Nanobody mutants against the PRC barrel domain of RimM

The surface this nanobody covers is built mostly from strands, bordered by loops and a short stretch of helix, and it mixes hydrophobic side chains with acidic ones. It belongs to the PRC barrel domain of ribosome maturation factor RimM from Exiguobacterium sp.

Target sequence: DEHEFYYHEIIGCEAVVDGEVIGVVDDIFETNGANDVWVIKRPGKSDALIPYIESVVQEIDVDAKRVVITPIPGM

Starting nanobody (VHH): QWQLVESGGGLVQAGGSLRLSCTASGFTFSKQIMGWYRQTAGNEREWVAFITTGGSTLYADSVKGRFTISRDNAKNTVYLQMNSLKPEDTAVYYCAAKHRRSRTFSWGQGTPVTVSS

Predicted starting complex, target first:
């Protein structure tokens, strides 16, 4: 299934904000009719909950195990 | 086999409160995102709240500010504190455990909640 394969490729990627690694994608979940939410585990901080939309998720590089995220309020 | 057992549902007057509990077994509870959904007759299940393994929470707009999800990993239990209940909160409430790396959940049997006006 394409969705299961996509999760496999994203979970474990380093999350990069403004050129700095802030954490690692730990899991992904859906809400009521909304876009997927990525859970970012951050050392010493609470989890970041990132909506998967083009204005927030800038780049996904599965070969480098890296995703680039635009800062959002409360992050 | 993953098992989830909800309790705490019942009949309550509008404006009242209930606390739902869901006890889990058959998996490593502390490693799973846990959540609550609810369902009325003839409709699809509606997401209510999630709590991550690190304790971050997210709520549906319809319950934000009134409901609080929490977890106790030592007791393998997730809770839903429901305050300021409204008749539209009437539903069967289901506990859900998110399977990692999948869009799928394991579900409890549900606990009915009725909010009378």
């Amino acid at each position: 299934d394409e969705h299961e394969f996509y999760y496999h490729e994203i979970i474990g990627c380093e999350a990069v904000v403004d050129g700095e690694v802030i954490g690692v994608v730990d899991d992904i979940f859906e809400t009521n009719g909304a876009n997927d939410v990525w859970v970012i585990k951050r050392p010493g901080k609470s989890d970041a909950l990132i909506p998967y939309i083009e204005s927030v998720v800038q780049e996904i590089d599965v070969d480098a195990k890296r995703v680039v995220i635009t800062p959002i309020p409360g992050m | 086999q993953w098992q989830l057992v909800e309790s705490g549902g019942g009949l309550v007057q509008a404006g009242g409160s209930l606390r739902l509990s869901c006890t889990a077994s058959g998996f490593t509870f502390s490693k799973q995102i846990m959540g609550w959904y609810r369902q009325t007759a003839g409709n699809e299940r509606e997401w209510v709240a999630f709590i991550t393994t690190g304790g971050s929470t997210l709520y549906a707009d319809s319950v934000k500010g009134r409901f609080t999800i929490s977890r106790d990993n030592a007791k393998n239990t997730v809770y839903l504190q429901m305050n300021s209940l409204k008749p539209e909160d009437t539903a069967v409430y289901y506990c859900a455990a998110k399977h990692r790396r999948s869009r799928t959940f394991s579900w409890g049997q549900g606990t009915p909640v009725t909010v009378s006006s």

Every structure here, and every gain, loss or neutral result, is computed rather than measured. Residues are numbered sequentially along each chain, not by an antibody scheme. Each mutant is made from the running best and compared with it, beginning with the starting nanobody.

What would you expect Gly54→Glu, in the binder's CDR2, to do to the strength of binding?

Prediction: Probably nothing. Glycine's backbone hydrogen-bonds to target Asp47. Glutamate lies against target Ser46 and Asp47 and bonds to the latter's backbone, but brings like charges together. Elsewhere the binder's Thr52, Thr53 and Ser56 lose hydrogen bonds while its Arg101 gains a salt bridge to target Asp26, so the changes may cancel.

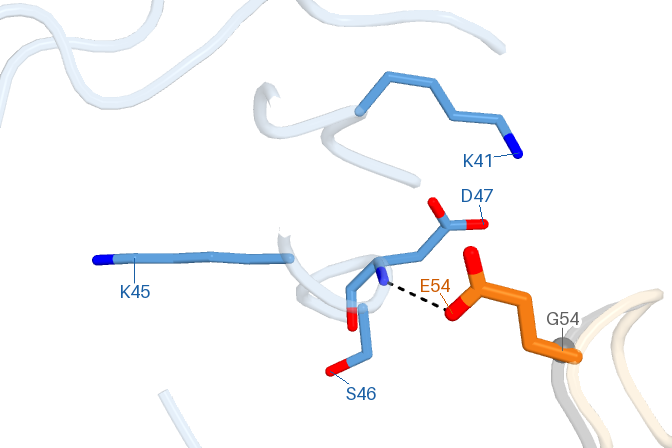
Gly54→Glu near target Ser46 and Asp47, with the old binder laid onto the new pose, the old side chain gray, the new one orange and target residues blue. Only one of the repeated predictions is pictured each time, with dashes for its possible hydrogen bonds; the text counts only contacts that most of the models share.

Would you label Gly54→Arg a gain, a loss or neutral for binding?

Prediction: Neutral. In place of glycine's backbone bond, arginine forms a salt bridge with target Asp47 and hydrogen-bonds to the backbone of target Arg42 and Lys45. The binder's Thr53 loses its bond to target Lys41, which may offset the complementary charge.

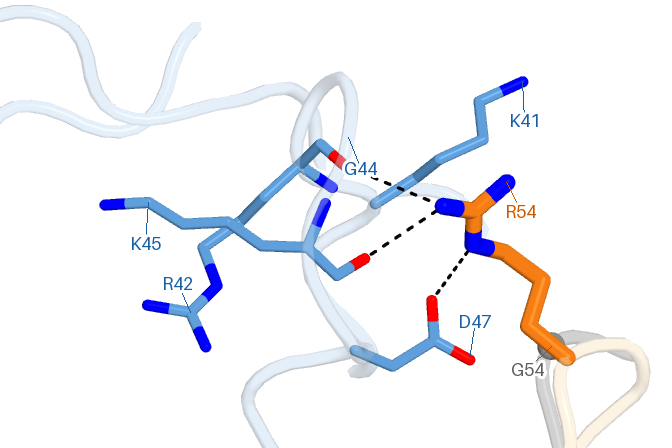
Gly54→Arg among target Lys41, Arg42, Lys45 and Asp47.

Is the CDR2 pair Thr52→Tyr and Ser56→Ile deleterious to binding?

Prediction: Yes, deleterious. Both original side chains are small hydroxyls at target Asp47, Thr52 bonding to its side chain and Ser56 to its backbone. The mutant cannot be placed reliably on the target. Bulkier residues may disrupt this polar cluster, though neither replacement can be blamed alone.

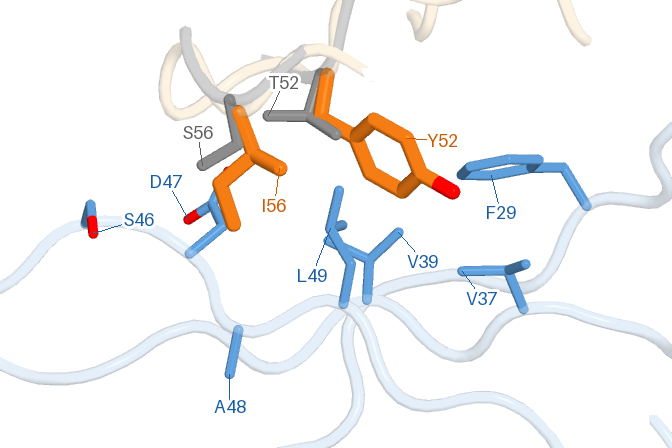
Thr52→Tyr and Ser56→Ile laid onto the earlier design's pose, near target Val39, Asp47 and Leu49.

What, if anything, should Thr52→Leu do to binding?

Prediction: Probably nothing. Threonine touches target Val39 and hydrogen-bonds to target Asp47, whereas leucine settles against target Phe29 and Leu49. Hydrophobic contact seems to make up for the lost polar bonding.

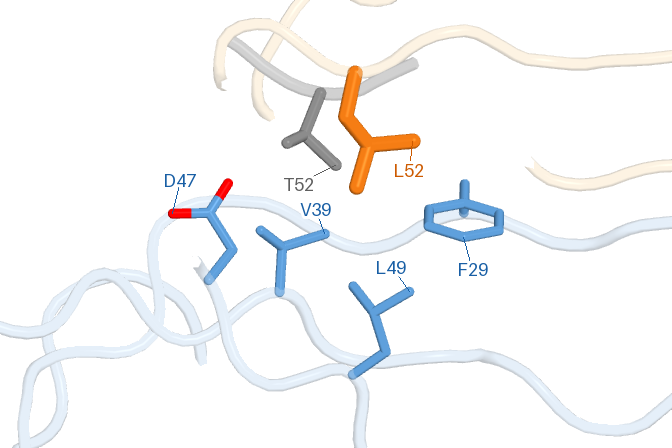
Thr52→Leu with target Phe29, Val39, Asp47 and Leu49.

Is Ile33→Trp in CDR1, together with Thr52→Glu, a gain, a loss or neutral?

Prediction: Loss. The binder's Ile33 rests against target Asp27 and Phe29, where tryptophan may be too large. Glutamate would put a negative charge where threonine bonds to target Asp47. Either could be responsible, and there is no dependable model of the complex to consult.

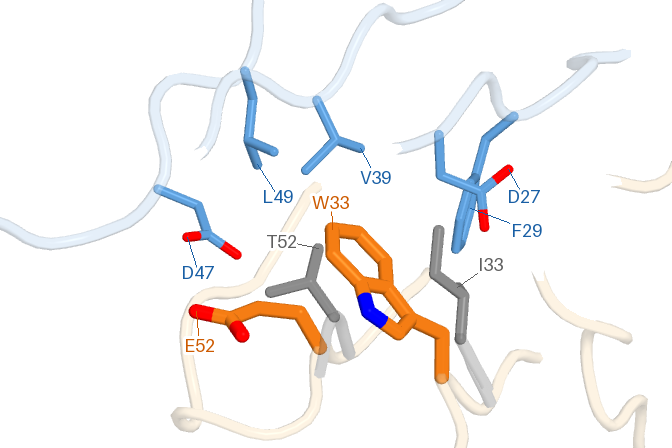
Ile33→Trp and Thr52→Glu near target Asp27, Phe29 and Asp47.

Does Arg101→Leu, in CDR3, harm binding?

Prediction: No, it is neutral. Arginine here leans on target Ile11, and leucine does the same. An aliphatic side chain appears sufficient for that nonpolar contact.

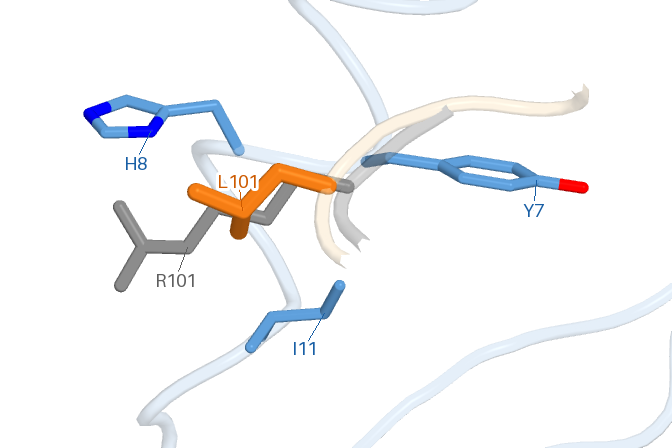
Arg101→Leu beside target Tyr7, His8 and Ile11.

How would you expect binding to respond to Ser56→Tyr in CDR2 with Arg103→Trp in CDR3?

Prediction: It probably weakens. The binder's Ser56 fits against target Asp47 and Leu49, while its Arg103 lies along target His3 and Tyr7 and forms a salt bridge with target Glu30. The mutant's position is uncertain. Large rings may crowd either site, and tryptophan cannot supply the charge, but these effects cannot be separated.

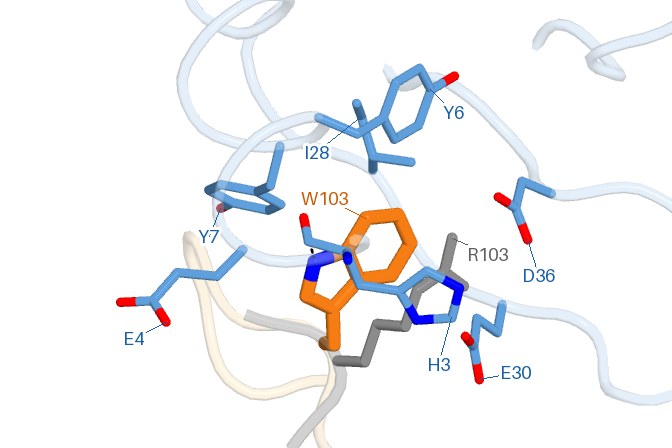
Arg103→Trp near target His3, Tyr7 and Glu30.

How would you label Phe50→His, in CDR2: gain, loss or neutral?

Prediction: Loss. The binder's Phe50 meets target Phe29, one aromatic ring against another. No trustworthy arrangement emerges with histidine, whose smaller, more polar ring is presumably a poorer partner for this hydrophobic spot.

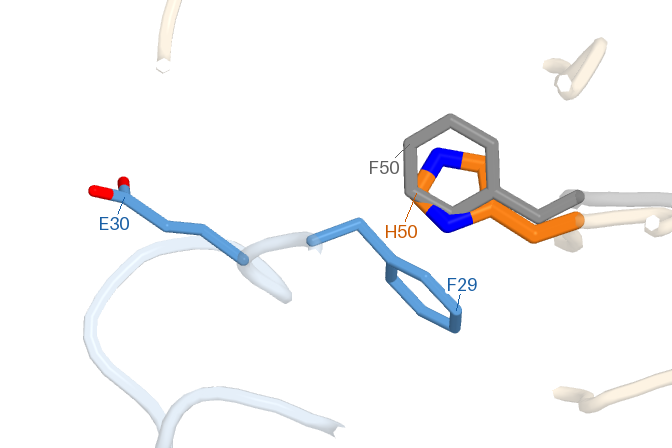
Phe50→His beside target Phe29 and Glu30.

Is Arg100→His, in CDR3, deleterious to binding?

Prediction: No; it is advantageous. Arginine forms a salt bridge with target Asp26 and bonds to its backbone. Histidine keeps the backbone bond, hydrogen-bonds to the side chain and nestles against target Asp26 and Asp27. The binder's Arg101 now takes up the salt bridge and also bonds to that backbone, although its Ser56 loses a hydrogen bond. A closer fit with the charge pairing preserved may explain the gain. This mutant becomes the running best.

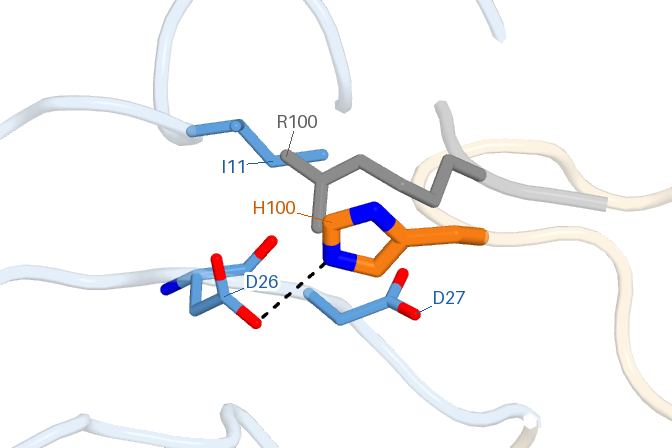
Arg100→His with target Ile11, Asp26 and Asp27.

With His100 carried forward, what would you expect of Lys98→Tyr in CDR3?

Prediction: Probably weaker binding. Lysine pairs with the charge of target Asp27, hydrogen-bonds to the backbone of target Ile28 and lies against target Phe29. The mutant has no reliable placement, but a rigid, uncharged ring seems unlikely to do all that.

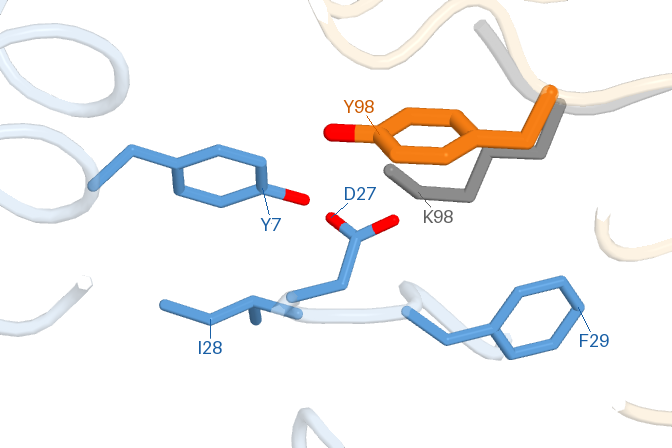
Lys98→Tyr laid onto the earlier design's pose, near target Asp27, Ile28 and Phe29.

Gain, loss or neutral: where does Arg101→Trp belong?

Prediction: Loss. In the running best, Arg101 touches target Ile11, forms the salt bridge with target Asp26 and bonds through its backbone to target Asp27. Tryptophan's contacts cannot be assigned. Leucine was tolerated before that bridge formed, so the cost could come from lost charge, added bulk or both.

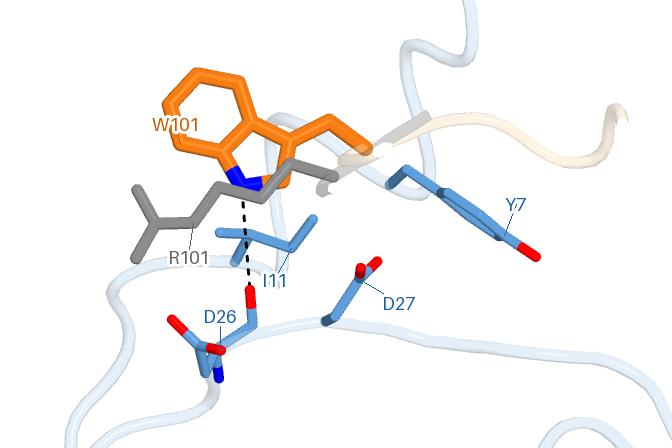
Arg101→Trp near target Ile11, Asp26 and Asp27.

Is Arg103→Asn detrimental to binding?

Prediction: No, it is neutral. Asparagine gives up arginine's hydrogen bonds to target His3 and its salt bridge with target Glu30, but stays against target Tyr7 and bonds to it. The binder's Gly54 and Ser56 regain bonds to target Asp47, perhaps compensating.

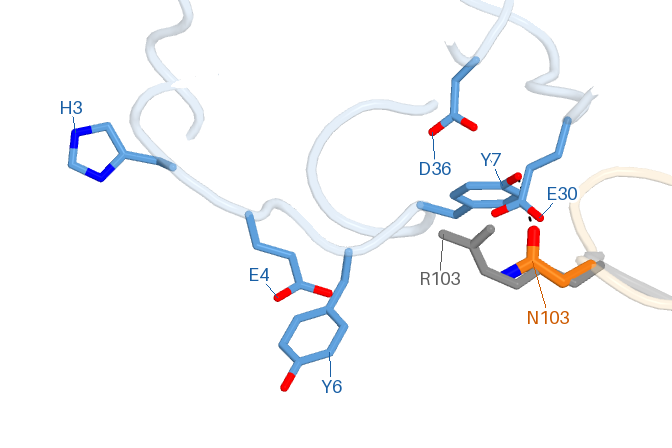
Arg103→Asn with target His3, Tyr7 and Glu30.

What would Gly54→Asn do to the strength of binding?

Prediction: Probably nothing. In the running best, glycine only grazes target Lys41 and Asp47. Asparagine adds a hydrogen bond to that aspartate, apparently too little to matter.

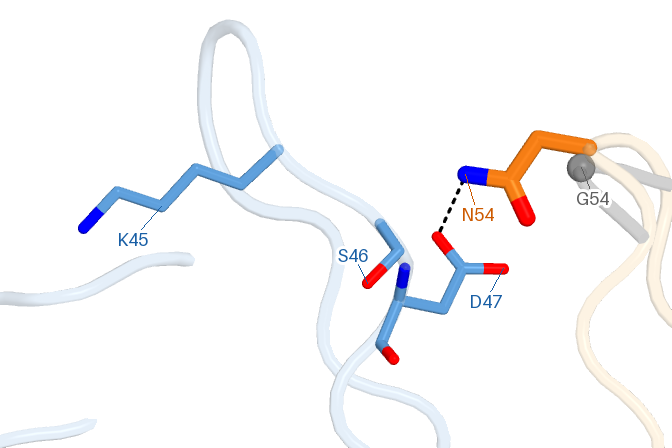
Gly54→Asn beside target Lys45, Ser46 and Asp47.

Would you call Thr52→Arg a gain, a loss or neutral?

Prediction: A large loss. Threonine hydrogen-bonds to target Asp47, so a positive charge might look attractive, yet the mutant finds no convincing position on the target. Since leucine was tolerated, the likely trouble is fitting a longer, charged side chain beside the hydrophobic patch.

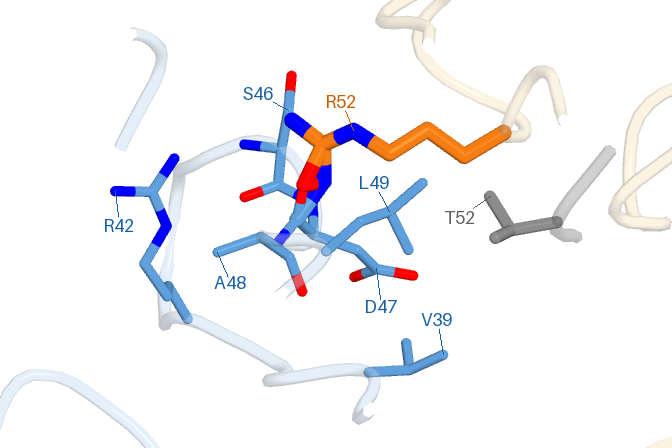
Thr52→Arg near target Val39, Asp47 and Leu49.

Is Gly54→Lys deleterious to binding?

Prediction: No, it is neutral. Where glycine makes only glancing contact, lysine rests on target Asp47 and bonds to the backbone of target Lys45. This position seems open enough to accept either charge without benefiting from it.

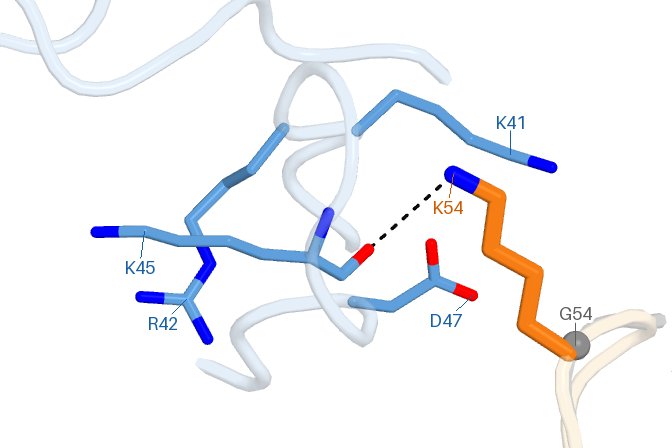
Gly54→Lys with target Lys41, Lys45 and Asp47.

What would you expect from Gly54→Thr in CDR2 combined with Ser102→Thr in CDR3?

Prediction: Probably stronger binding. Unlike glycine, Thr54 sits closely against target Ser46 and Asp47, bonding to both backbone and side chain of the aspartate. The binder's Ser56 recovers its bond there too, while its Arg103 loses the salt bridge with target Glu30. Binder residue 102 only brushes the area around target Tyr7 and Asp27, before and after. The contacts point toward Thr54, but neither replacement is tested alone, so the credit belongs to the pair. Both enter the running best.

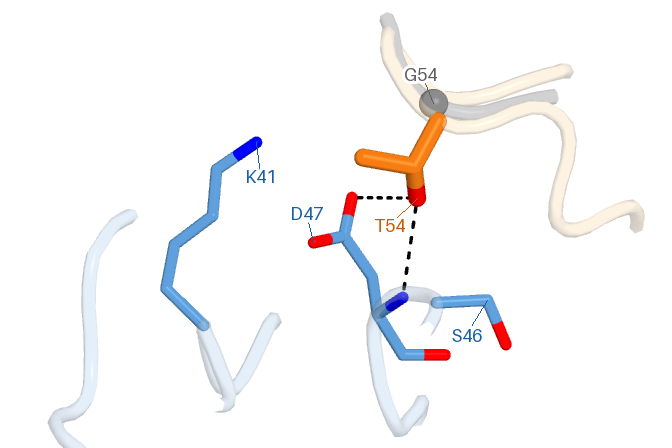
Gly54→Thr beside target Lys41, Ser46 and Asp47.

Is Ser56→Thr with Thr102→Arg a gain, a loss or neutral?

Prediction: Neutral. Threonine preserves serine's bond to the backbone of target Asp47 and its contact with target Leu49. Arginine at 102, like threonine, hardly reaches the target. A new backbone hydrogen bond from the binder's framework Arg45 to target Asn32 brings no evident benefit.

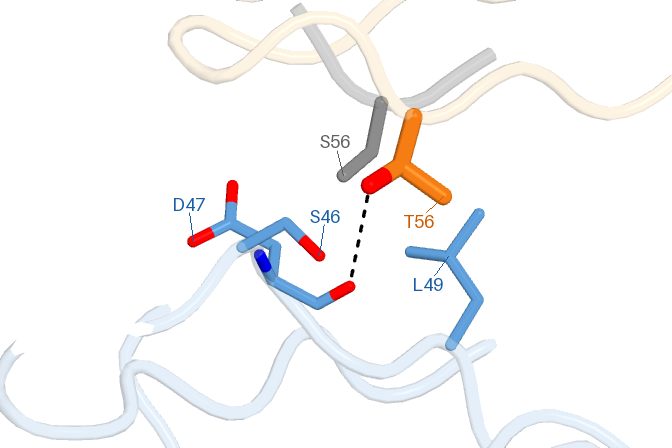
Ser56→Thr with target Ser46, Asp47 and Leu49.

Does Thr52→Arg together with Ser56→Phe harm binding?

Prediction: Yes, severely. Both original residues hydrogen-bond to target Asp47 and fit against target Leu49, and the mutant's contacts are uncertain. Arginine at 52 was already very costly alone in an earlier running best, so it may account for this result without any contribution from phenylalanine.

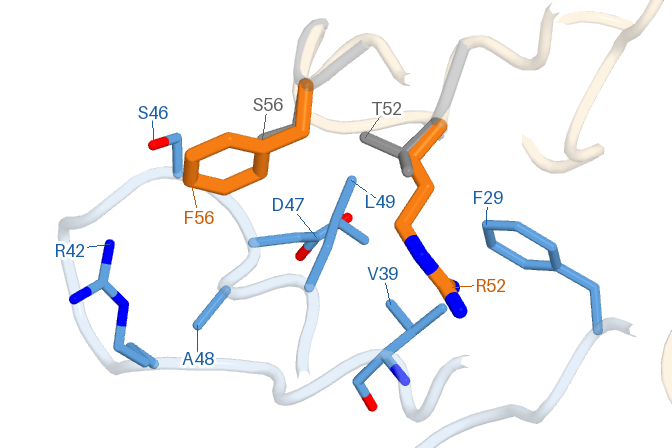
Thr52→Arg and Ser56→Phe laid onto the earlier design's pose, near target Val39, Asp47 and Leu49.

What, if anything, would Phe105→Arg in CDR3 do to binding?

Prediction: Probably strengthen it greatly. Phenylalanine has no consistent contact with the target, whereas arginine forms a salt bridge with target Glu30 and hydrogen-bonds to its backbone. The hydrophobic contacts shift as well: binder Phe50 reaches target Val37 and Leu49, and binder Trp47 leaves target Asn32 for target Phe29, which binder Leu58 releases. Giving an idle position an acidic partner plausibly drives the gain. This mutant becomes the running best.

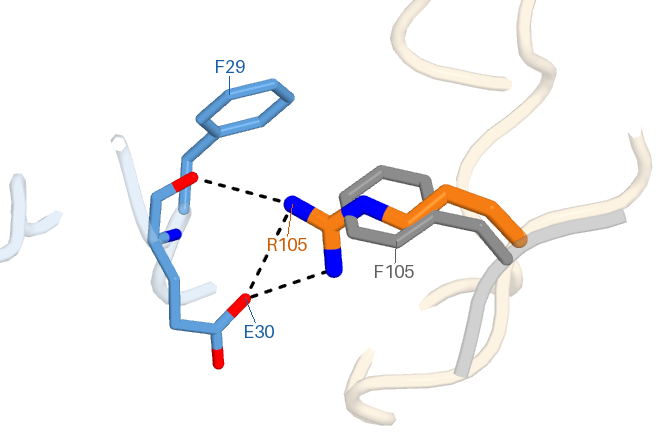
Phe105→Arg beside target Phe29 and Glu30.

The best design overall carries Gly54→Thr, Arg100→His, Ser102→Thr and Phe105→Arg. It is predicted to bind far better than the start, and its interface is modelled with confidence.

Final sequence: QWQLVESGGGLVQAGGSLRLSCTASGFTFSKQIMGWYRQTAGNEREWVAFITTTGSTLYADSVKGRFTISRDNAKNTVYLQMNSLKPEDTAVYYCAAKHHRTRTRSWGQGTPVTVSS

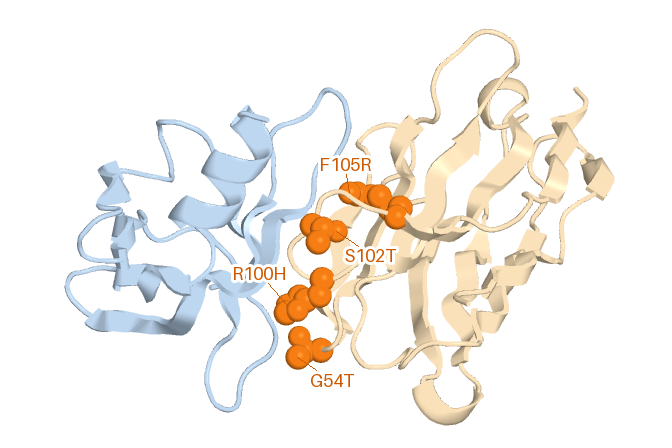
The whole final complex, with the target pale blue, the binder pale orange and the side chains that differ from the start as orange spheres.

What, then, does this target want from a binder? The predictions favor a hydrophobic center, with the binder's Ile33, Trp47, Phe50 and Leu58 covering target Phe29, Val37 and Leu49. Around it they favor partners for the acidic residues: in CDR3, lysine at 98 for target Asp27, histidine at 100 and arginine at 101 for target Asp26, and arginine at 105 for target Glu30. In CDR2, small hydroxyl side chains at 52, 54 and 56 suit target Asp47.

Binder position 54 accepts varied side chains, 52 accepts leucine and 103 accepts asparagine, but new contacts alone do not guarantee a predicted gain. The predictions disfavor arginine at 52 most strongly, and also histidine at 50 and large aromatic rings at 98 or 101. Bulky replacements at 33, 56 and 103, and tyrosine or glutamate at 52, deserve caution, although the evidence against them comes only from paired replacements.